User: Which surface of the addiction module antidote protein HigA does this 85-residue minibinder cover?

Target: MNKRKPTHPGEILLEDVIKPLGLTITEAAKDLGISRKTLSEIVNGKSSITPETAVRIALATNTSAESWLNMQIKLDLWTALQDKPRNVIKFPVSA

Starting binder: SKIEKALKKVQEAIKNNSPDLFPLLFKLIFVLDGASEEEIKKVYKELLEVVEKQKNKSEEEKKKLFKQINRKFKFLGGDYAPDYQ

Folding the sequences together gives this model.
């Protein structure tokens, strides 16, 4: 289990891509082909990166879409594990 | 090894102010996923040392690089990437 909260991939996108290029959120959203609202929610950690958005980001940054989704999955799993459900019964072992 | 090759590329990108630093660092983190905690800590330490040794970078530039590195290493989880203040 990870001890630290994984970085939200939206923070990486904002701080390591958008800001260094001197782009506004509006400009970056246009370049990615998504709405400003969608990008704003992602960079503020309010929405997850979807597979379609991950592909758009990967194309724009010369990275792999799988890497962006892996970041998102690790964060989502970490978040879910912080409040483990207690109403889960193990499935019986089958032969 | 994939990790050694990826690390070398990131180190060179830092030294040369390469515009490819972001995708190279991003790739390094991807290949480190699943590596031992000891190996991740070693790579992290090596990257921080390279940044610190850059004579032609201001303290502000070094601080931005440390923050970028730390953000990505925090993705891997664990105690090897402390919060940078």
């Amino acid at each position: 289990m990870n001890k630290r909260k994984p970085t939200h991939p939206g923070e990486i996108l904002l701080e390591d891509v958008i800001k260094p290029l001197g782009l506004t959120i509006t400009e970056a959203a246009k370049d990615l082909g998504i709405s400003r609202k969608t990008l704003s929610e992602i960079v503020n950690g309010k929405s997850s990166i979807t597979p379609e958005t991950a592909v758009r980001i990967a194309l724009a940054t010369n990275t792999s879409a799988e890497s962006w989704l892996n970041m998102q999955i690790k964060l989502d799993l970490w978040t879910a594990l912080q409040d483990k459900p207690r109403n889960v019964i193990k499935f019986p072992v089958s032969a | 090894s994939k990790i050694e090759k990826a690390l070398k590329k990131v180190q060179e990108a830092i030294k040369n102010n390469s515009p490819d630093l972001f995708p190279l660092l991003f790739k390094l983190i991807f290949v480190l996923d699943g590596a031992s905690e000891e190996e991740i800590k070693k790579v992290y330490k090596e990257l921080l040392e390279v940044v610190e040794k850059q004579k032609n970078k201001s303290e502000e530039e070094k601080k931005k690089l440390f923050k970028q590195i730390n953000r990505k290493f925090k993705f891997l989880g664990g105690d090897y990437a402390p919060d940078y203040q």

Model: It covers a largely nonpolar patch formed by HigA's I12, V17, T63, W68 and M71, the acidic E11, E15 and D16, and part of the N-terminal loop. Binder helix 2 presents F22, F26 and F30, while helix 4 presents R71, K72 and F75. All structures and outcomes here are computed, not measured. Each variant is built on the best design so far, called the template.

User: Are the binder substitutions F to K at position 22, F to Y at 26 and G to K at 77 likely to hurt?

Model: Yes, predicted binding falls. F22 and F26 both rest against HigA's T63 and W68, while loop residue G77 only grazes the target. The variant has no reliable pose, but adding charge and a hydroxyl to a nonpolar patch may be costly.

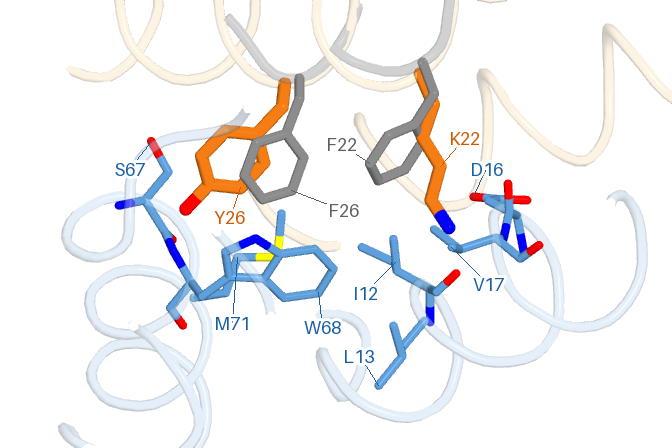
F to Y at 26 and F to K at 22, overlaid on the template's pose, with old side chains gray, new ones orange and target residues, including I12 and W68, blue. Each close-up shows one of several predicted models, with close polar atoms joined by dashes; the text counts only contacts that most of the models share.

User: Claim: F to Y at position 26, K to R at 74 and G to S at 77 make a better binder. Agree or disagree?

Model: Disagree; it is predicted to bind worse. The binder's K74, on helix 4, and G77 hardly reach HigA, so suspicion falls on the tyrosine, whose hydroxyl may lack a partner. Without a dependable pose, that remains an inference.

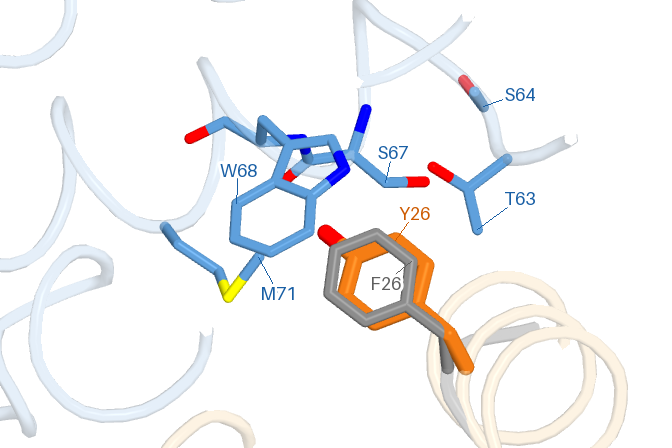
F to Y at 26, beside target T63, S67, W68 and M71.

User: Is the variant with F to N at position 22, F to L at 26 and D to E at 83 a stronger binder?

Model: No, it is modelled as weaker, and its placement is uncertain. Loop residue D83 only brushes HigA's R4, so losing both aromatic rings from the nonpolar patch seems the likelier cause.

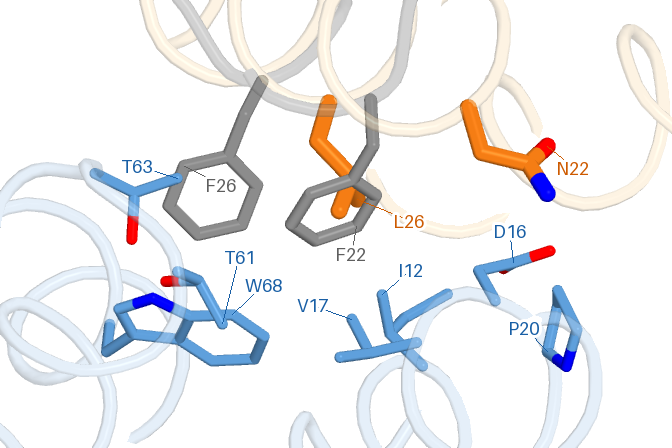
F to N at 22 and F to L at 26, near target I12, V17 and W68.

User: Is the binder improved by F to N at position 26 and P to E at 82?

Model: It appears not; computed binding worsens, with no clear pose. A small polar asparagine is probably a poor replacement for the ring against HigA's W68 and M71. Loop residue P82 makes little contact, though replacing proline could loosen the loop.

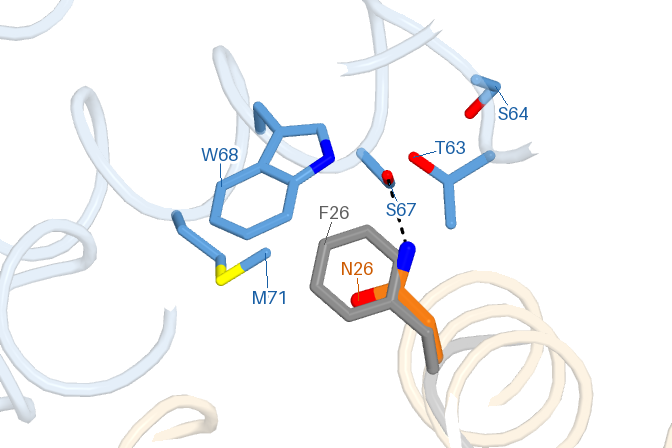
F to N at 26, with target T63, W68 and M71.

User: Would Q to H at position 68, K to L at 74 and F to E at 75 hurt the interaction?

Model: Yes, they are expected to. All lie on helix 4, where Q68 leans on HigA's D16 and F75 on its N70, M71 and K74. Glutamate may sit poorly beside the methionine, but the new contacts are uncertain and the three effects cannot be separated.

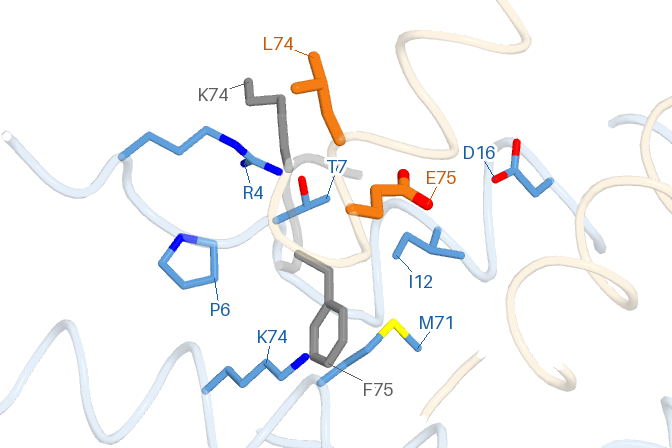
F to E at 75 and K to L at 74, near target R4, T7 and M71.

User: Claim: R to Y at position 71 with K to V at 72 beats the template. Agree?

Model: Disagree; predicted binding is worse. Both original helix 4 residues form salt bridges with HigA's D16. No trustworthy pose emerges, but removing both positive charges beside an acidic surface may contribute in this template.

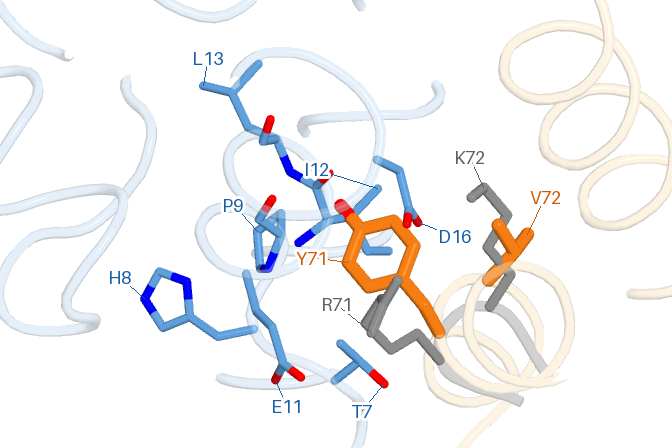
R to Y at 71 and K to V at 72, overlaid on the template's pose near target E11, I12 and D16.

User: Do F to A at position 75 and L to G at 76 give a stronger binder?

Model: Yes, far stronger by prediction, and this becomes the template. Where F75 lies against HigA's N70, M71 and K74, A75 sits against T7 and M71. Its helix 4 neighbor, position 76, goes from skimming HigA's N2 to no consistent contact.

Backbone hydrogen bonds from binder R71 and A81 disappear, but helix 2 gains packing: F26 on the target's I12, I29 on M71 and F30 on E66. Less bulk may let both helices settle better, though neither substitution is tested alone.

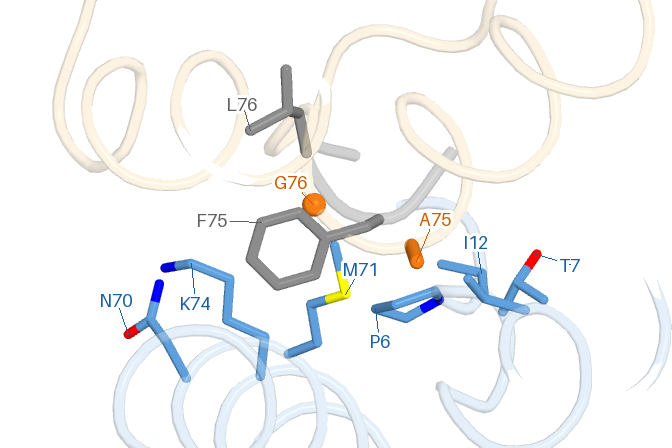
F to A at 75 and L to G at 76, with target T7, N70, M71 and K74.

User: Is this template improved by F to L at position 26 and A to I at 75?

Model: It appears not; predicted binding drops sharply, leaving no reliable pose. Leucine removes a ring spanning HigA's I12, W68 and M71, and branched isoleucine may crowd the spot where alanine meets T7 and M71.

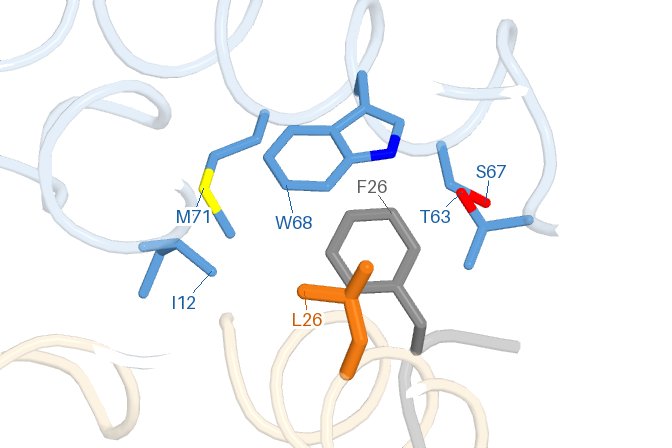
F to L at 26, beside target I12, W68 and M71.

User: Are F to V at position 22, F to R at 26 and F to W at 30 likely to do harm?

Model: Yes, a large predicted loss. F22 and F26 cover the nonpolar patch, and F30 lies along HigA's E66, S67 and N70. The variant cannot be placed with confidence; shrinking one side chain, charging another and enlarging the third plausibly spoils helix 2's fit.

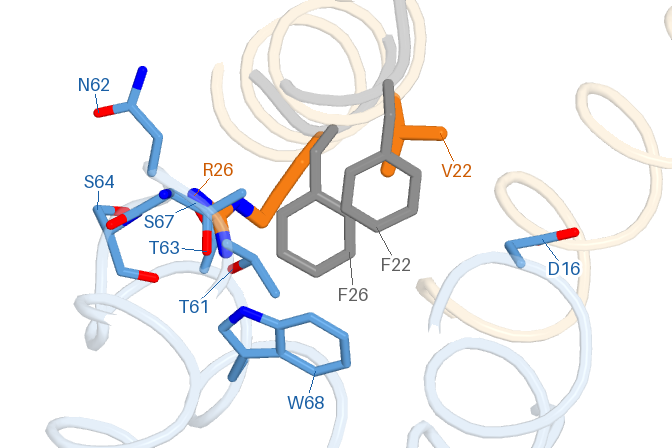
F to R at 26 and F to V at 22, overlaid on the template's pose near target T63, S67 and W68.

User: Claim: I to K at position 29, K to I at 74 and A to I at 81 improve binding. Agree or disagree?

Model: Disagree; it is computed to be far worse. In the template, I29 touches HigA's M71, loop residue A81 touches R4, and the backbone of binder K74 hydrogen-bonds to R4 and T7. Charge beside methionine, or branched residues against the target's loop, could interfere, but no dependable pose settles it.

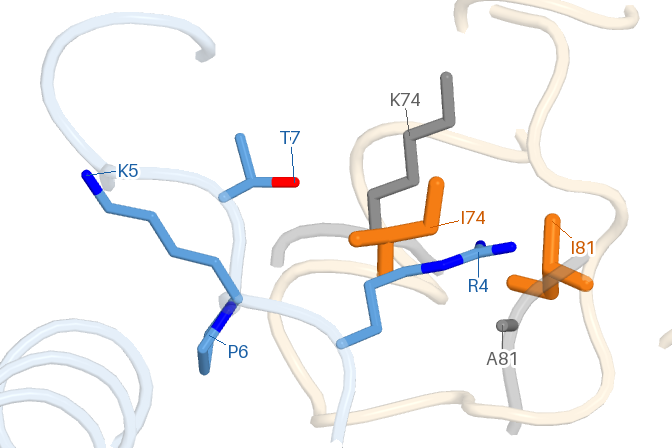
K to I at 74 and A to I at 81, along target R4 to T7.

User: Is the variant with F to V at position 26, R to G at 71 and K to L at 72 stronger?

Model: Yes, it is predicted to be stronger and becomes the template. L72 keeps lysine's contact with HigA's I12 and is a natural nonpolar partner for it. Binder K67 gains a salt bridge to E15, and G71 and D79 gain backbone hydrogen bonds to T7 and R4, respectively.

Yet V26 reaches only the target's T63, both salt bridges to D16 vanish, and other backbone bonds to R4 are lost. The contacts do not fully explain the gain.

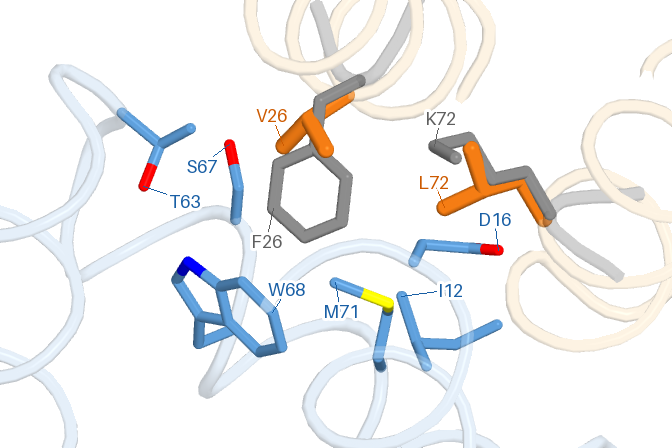
F to V at 26 and K to L at 72, with target I12, D16 and T63.

User: Do F to K at position 30 and G to Y at 77 improve it?

Model: Apparently not; modelled binding is much worse. F30 lies against HigA's E66, S67 and N70, whereas K30 only skims that region. Y77 adds just glancing contact, and a backbone hydrogen bond is gained at binder G76 but lost at D79. The missing ring is a plausible cause.

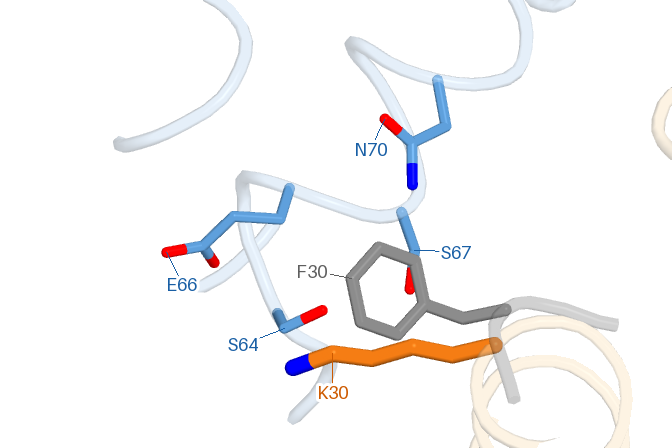
F to K at 30, beside target E66, S67 and N70.

User: Would A to I at position 75 and D to N at 79 hurt?

Model: Yes, predicted binding suffers greatly, and the pose is uncertain. A75 fits against HigA's M71, while loop residue D79 hydrogen-bonds to R4. Isoleucine again may be too bulky, and asparagine removes a negative charge near the target's basic K3 and R4.

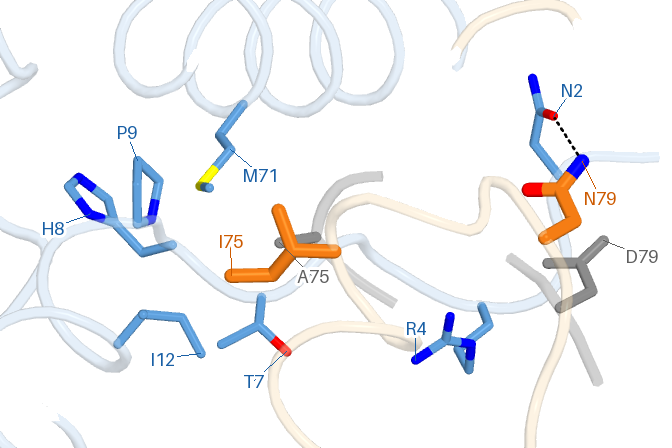
A to I at 75 and D to N at 79, near target R4, T7 and M71.

User: Claim: V to M at position 26 with G to R at 71 outperforms the template. Agree?

Model: Agree, it is predicted to bind better, and both substitutions carry forward. Long, flexible methionine extends beyond HigA's T63 to S67, W68 and M71. R71 keeps the backbone bond to T7, lies along E11 and E15, and restores a salt bridge to D16. Binder Q68 also hydrogen-bonds to D16, though K67 loses its salt bridge. Either substitution, or both, could explain the gain.

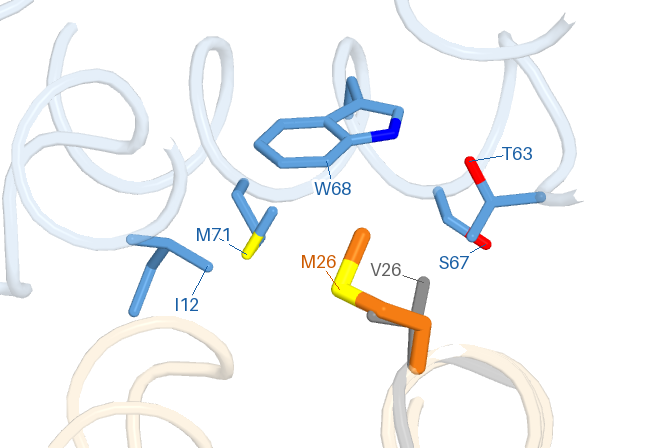
V to M at 26, with target T63, S67, W68 and M71.

User: Do R to K at position 71 and L to H at 72 make a stronger binder?

Model: No, a far weaker one is predicted. K71 keeps the salt bridge with HigA's D16 but loses E15 and the bond to T7. H72 still touches I12 and hydrogen-bonds to D16, while binder Q68 loses that bond. Charge alone may not replace arginine's reach, and histidine may suit I12 less than leucine does.

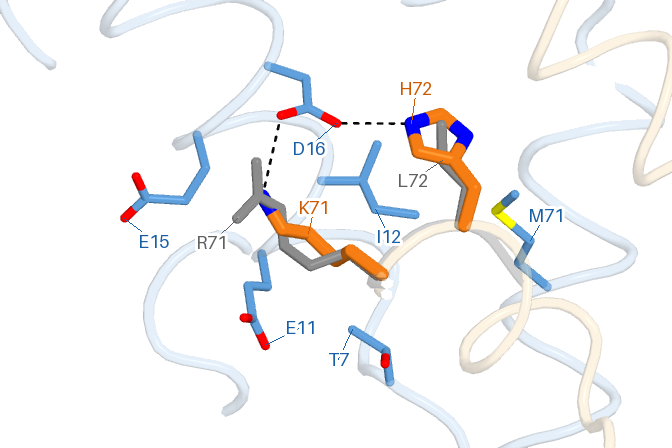
R to K at 71 and L to H at 72, near target E11, I12, E15 and D16.

User: Is the template improved by F to Q at position 22 and K to L at 74?

Model: It appears not; computed binding worsens. Q22 only grazes HigA's I12, D16 and V17, giving up T63 and W68. L74 removes a positive charge near the target's R4 and gains backbone bonds to R4 and T7, so the lost aromatic packing probably outweighs any benefit there.

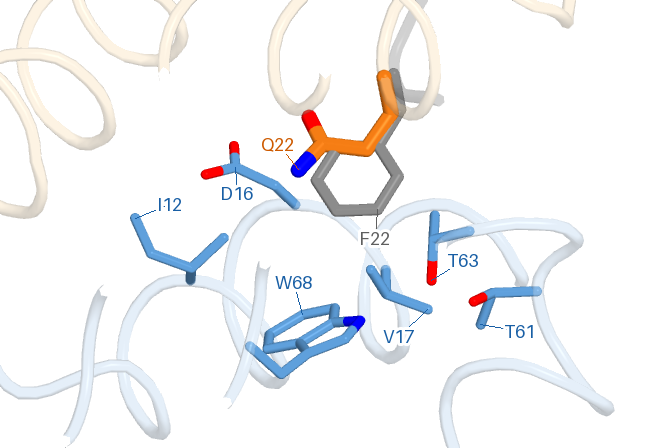
F to Q at 22, beside target I12, V17, T63 and W68.

User: Are D to L at position 33 and R to H at 71 likely to hurt?

Model: Yes, the expected loss is large. On helix 2, L33 trades a salt bridge with HigA's K74 for contact with N70. H71 hydrogen-bonds to E11 and D16 but lacks arginine's salt bridge, and binder Q68 leaves D16. Losing both charge pairs may explain the drop.

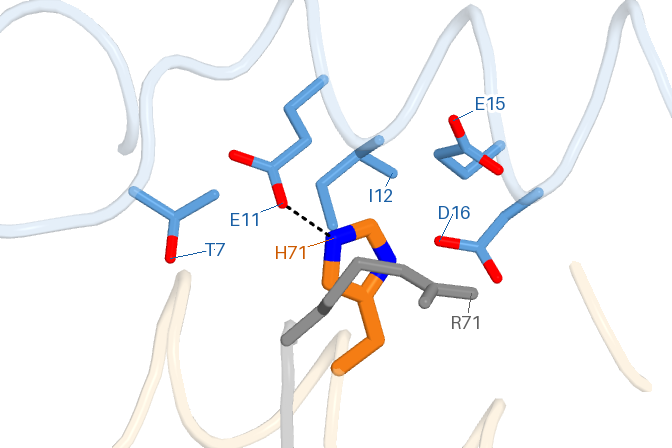
R to H at 71, with target E11, E15 and D16.

User: Which design ranks best overall?

Model: The one with M26, L72, A75 and G76, predicted to bind far better than the start, with a confidently modelled interface.

Sequence: SKIEKALKKVQEAIKNNSPDLFPLLMKLIFVLDGASEEEIKKVYKELLEVVEKQKNKSEEEKKKLFKQINRLFKAGGGDYAPDYQ

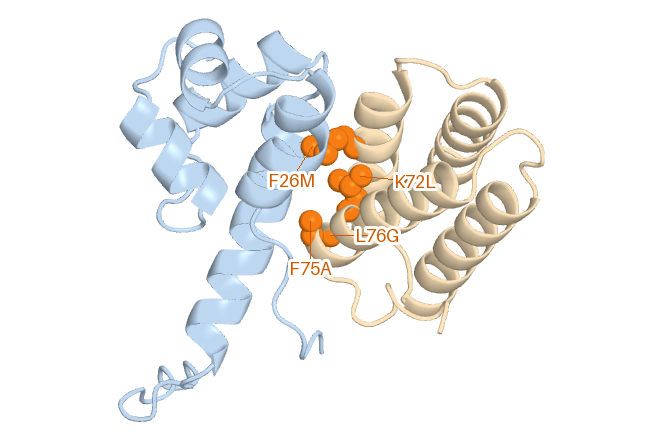
The final complex, with HigA pale blue, the binder pale orange and side chains that differ from the start as orange spheres.

User: What does HigA want from a binder?

Model: On binder helix 2, the predictions favor phenylalanine at 22 and 30, a nonpolar residue such as methionine at 26, and aspartate at 33 facing the target's K74. On helix 4, they favor Q68 and R71 at the acidic surface, leucine at 72 against the target's I12, and small residues at 75 and 76. Binder D79 then holds the backbone of HigA's N-terminal loop.

They disfavor polar or charged replacements at binder positions 22, 26 and 30, and bulk at 75. Because the substitutions come in groups, these preferences are inferences, and context matters: even glycine at 71 appears in a variant with improved predicted binding.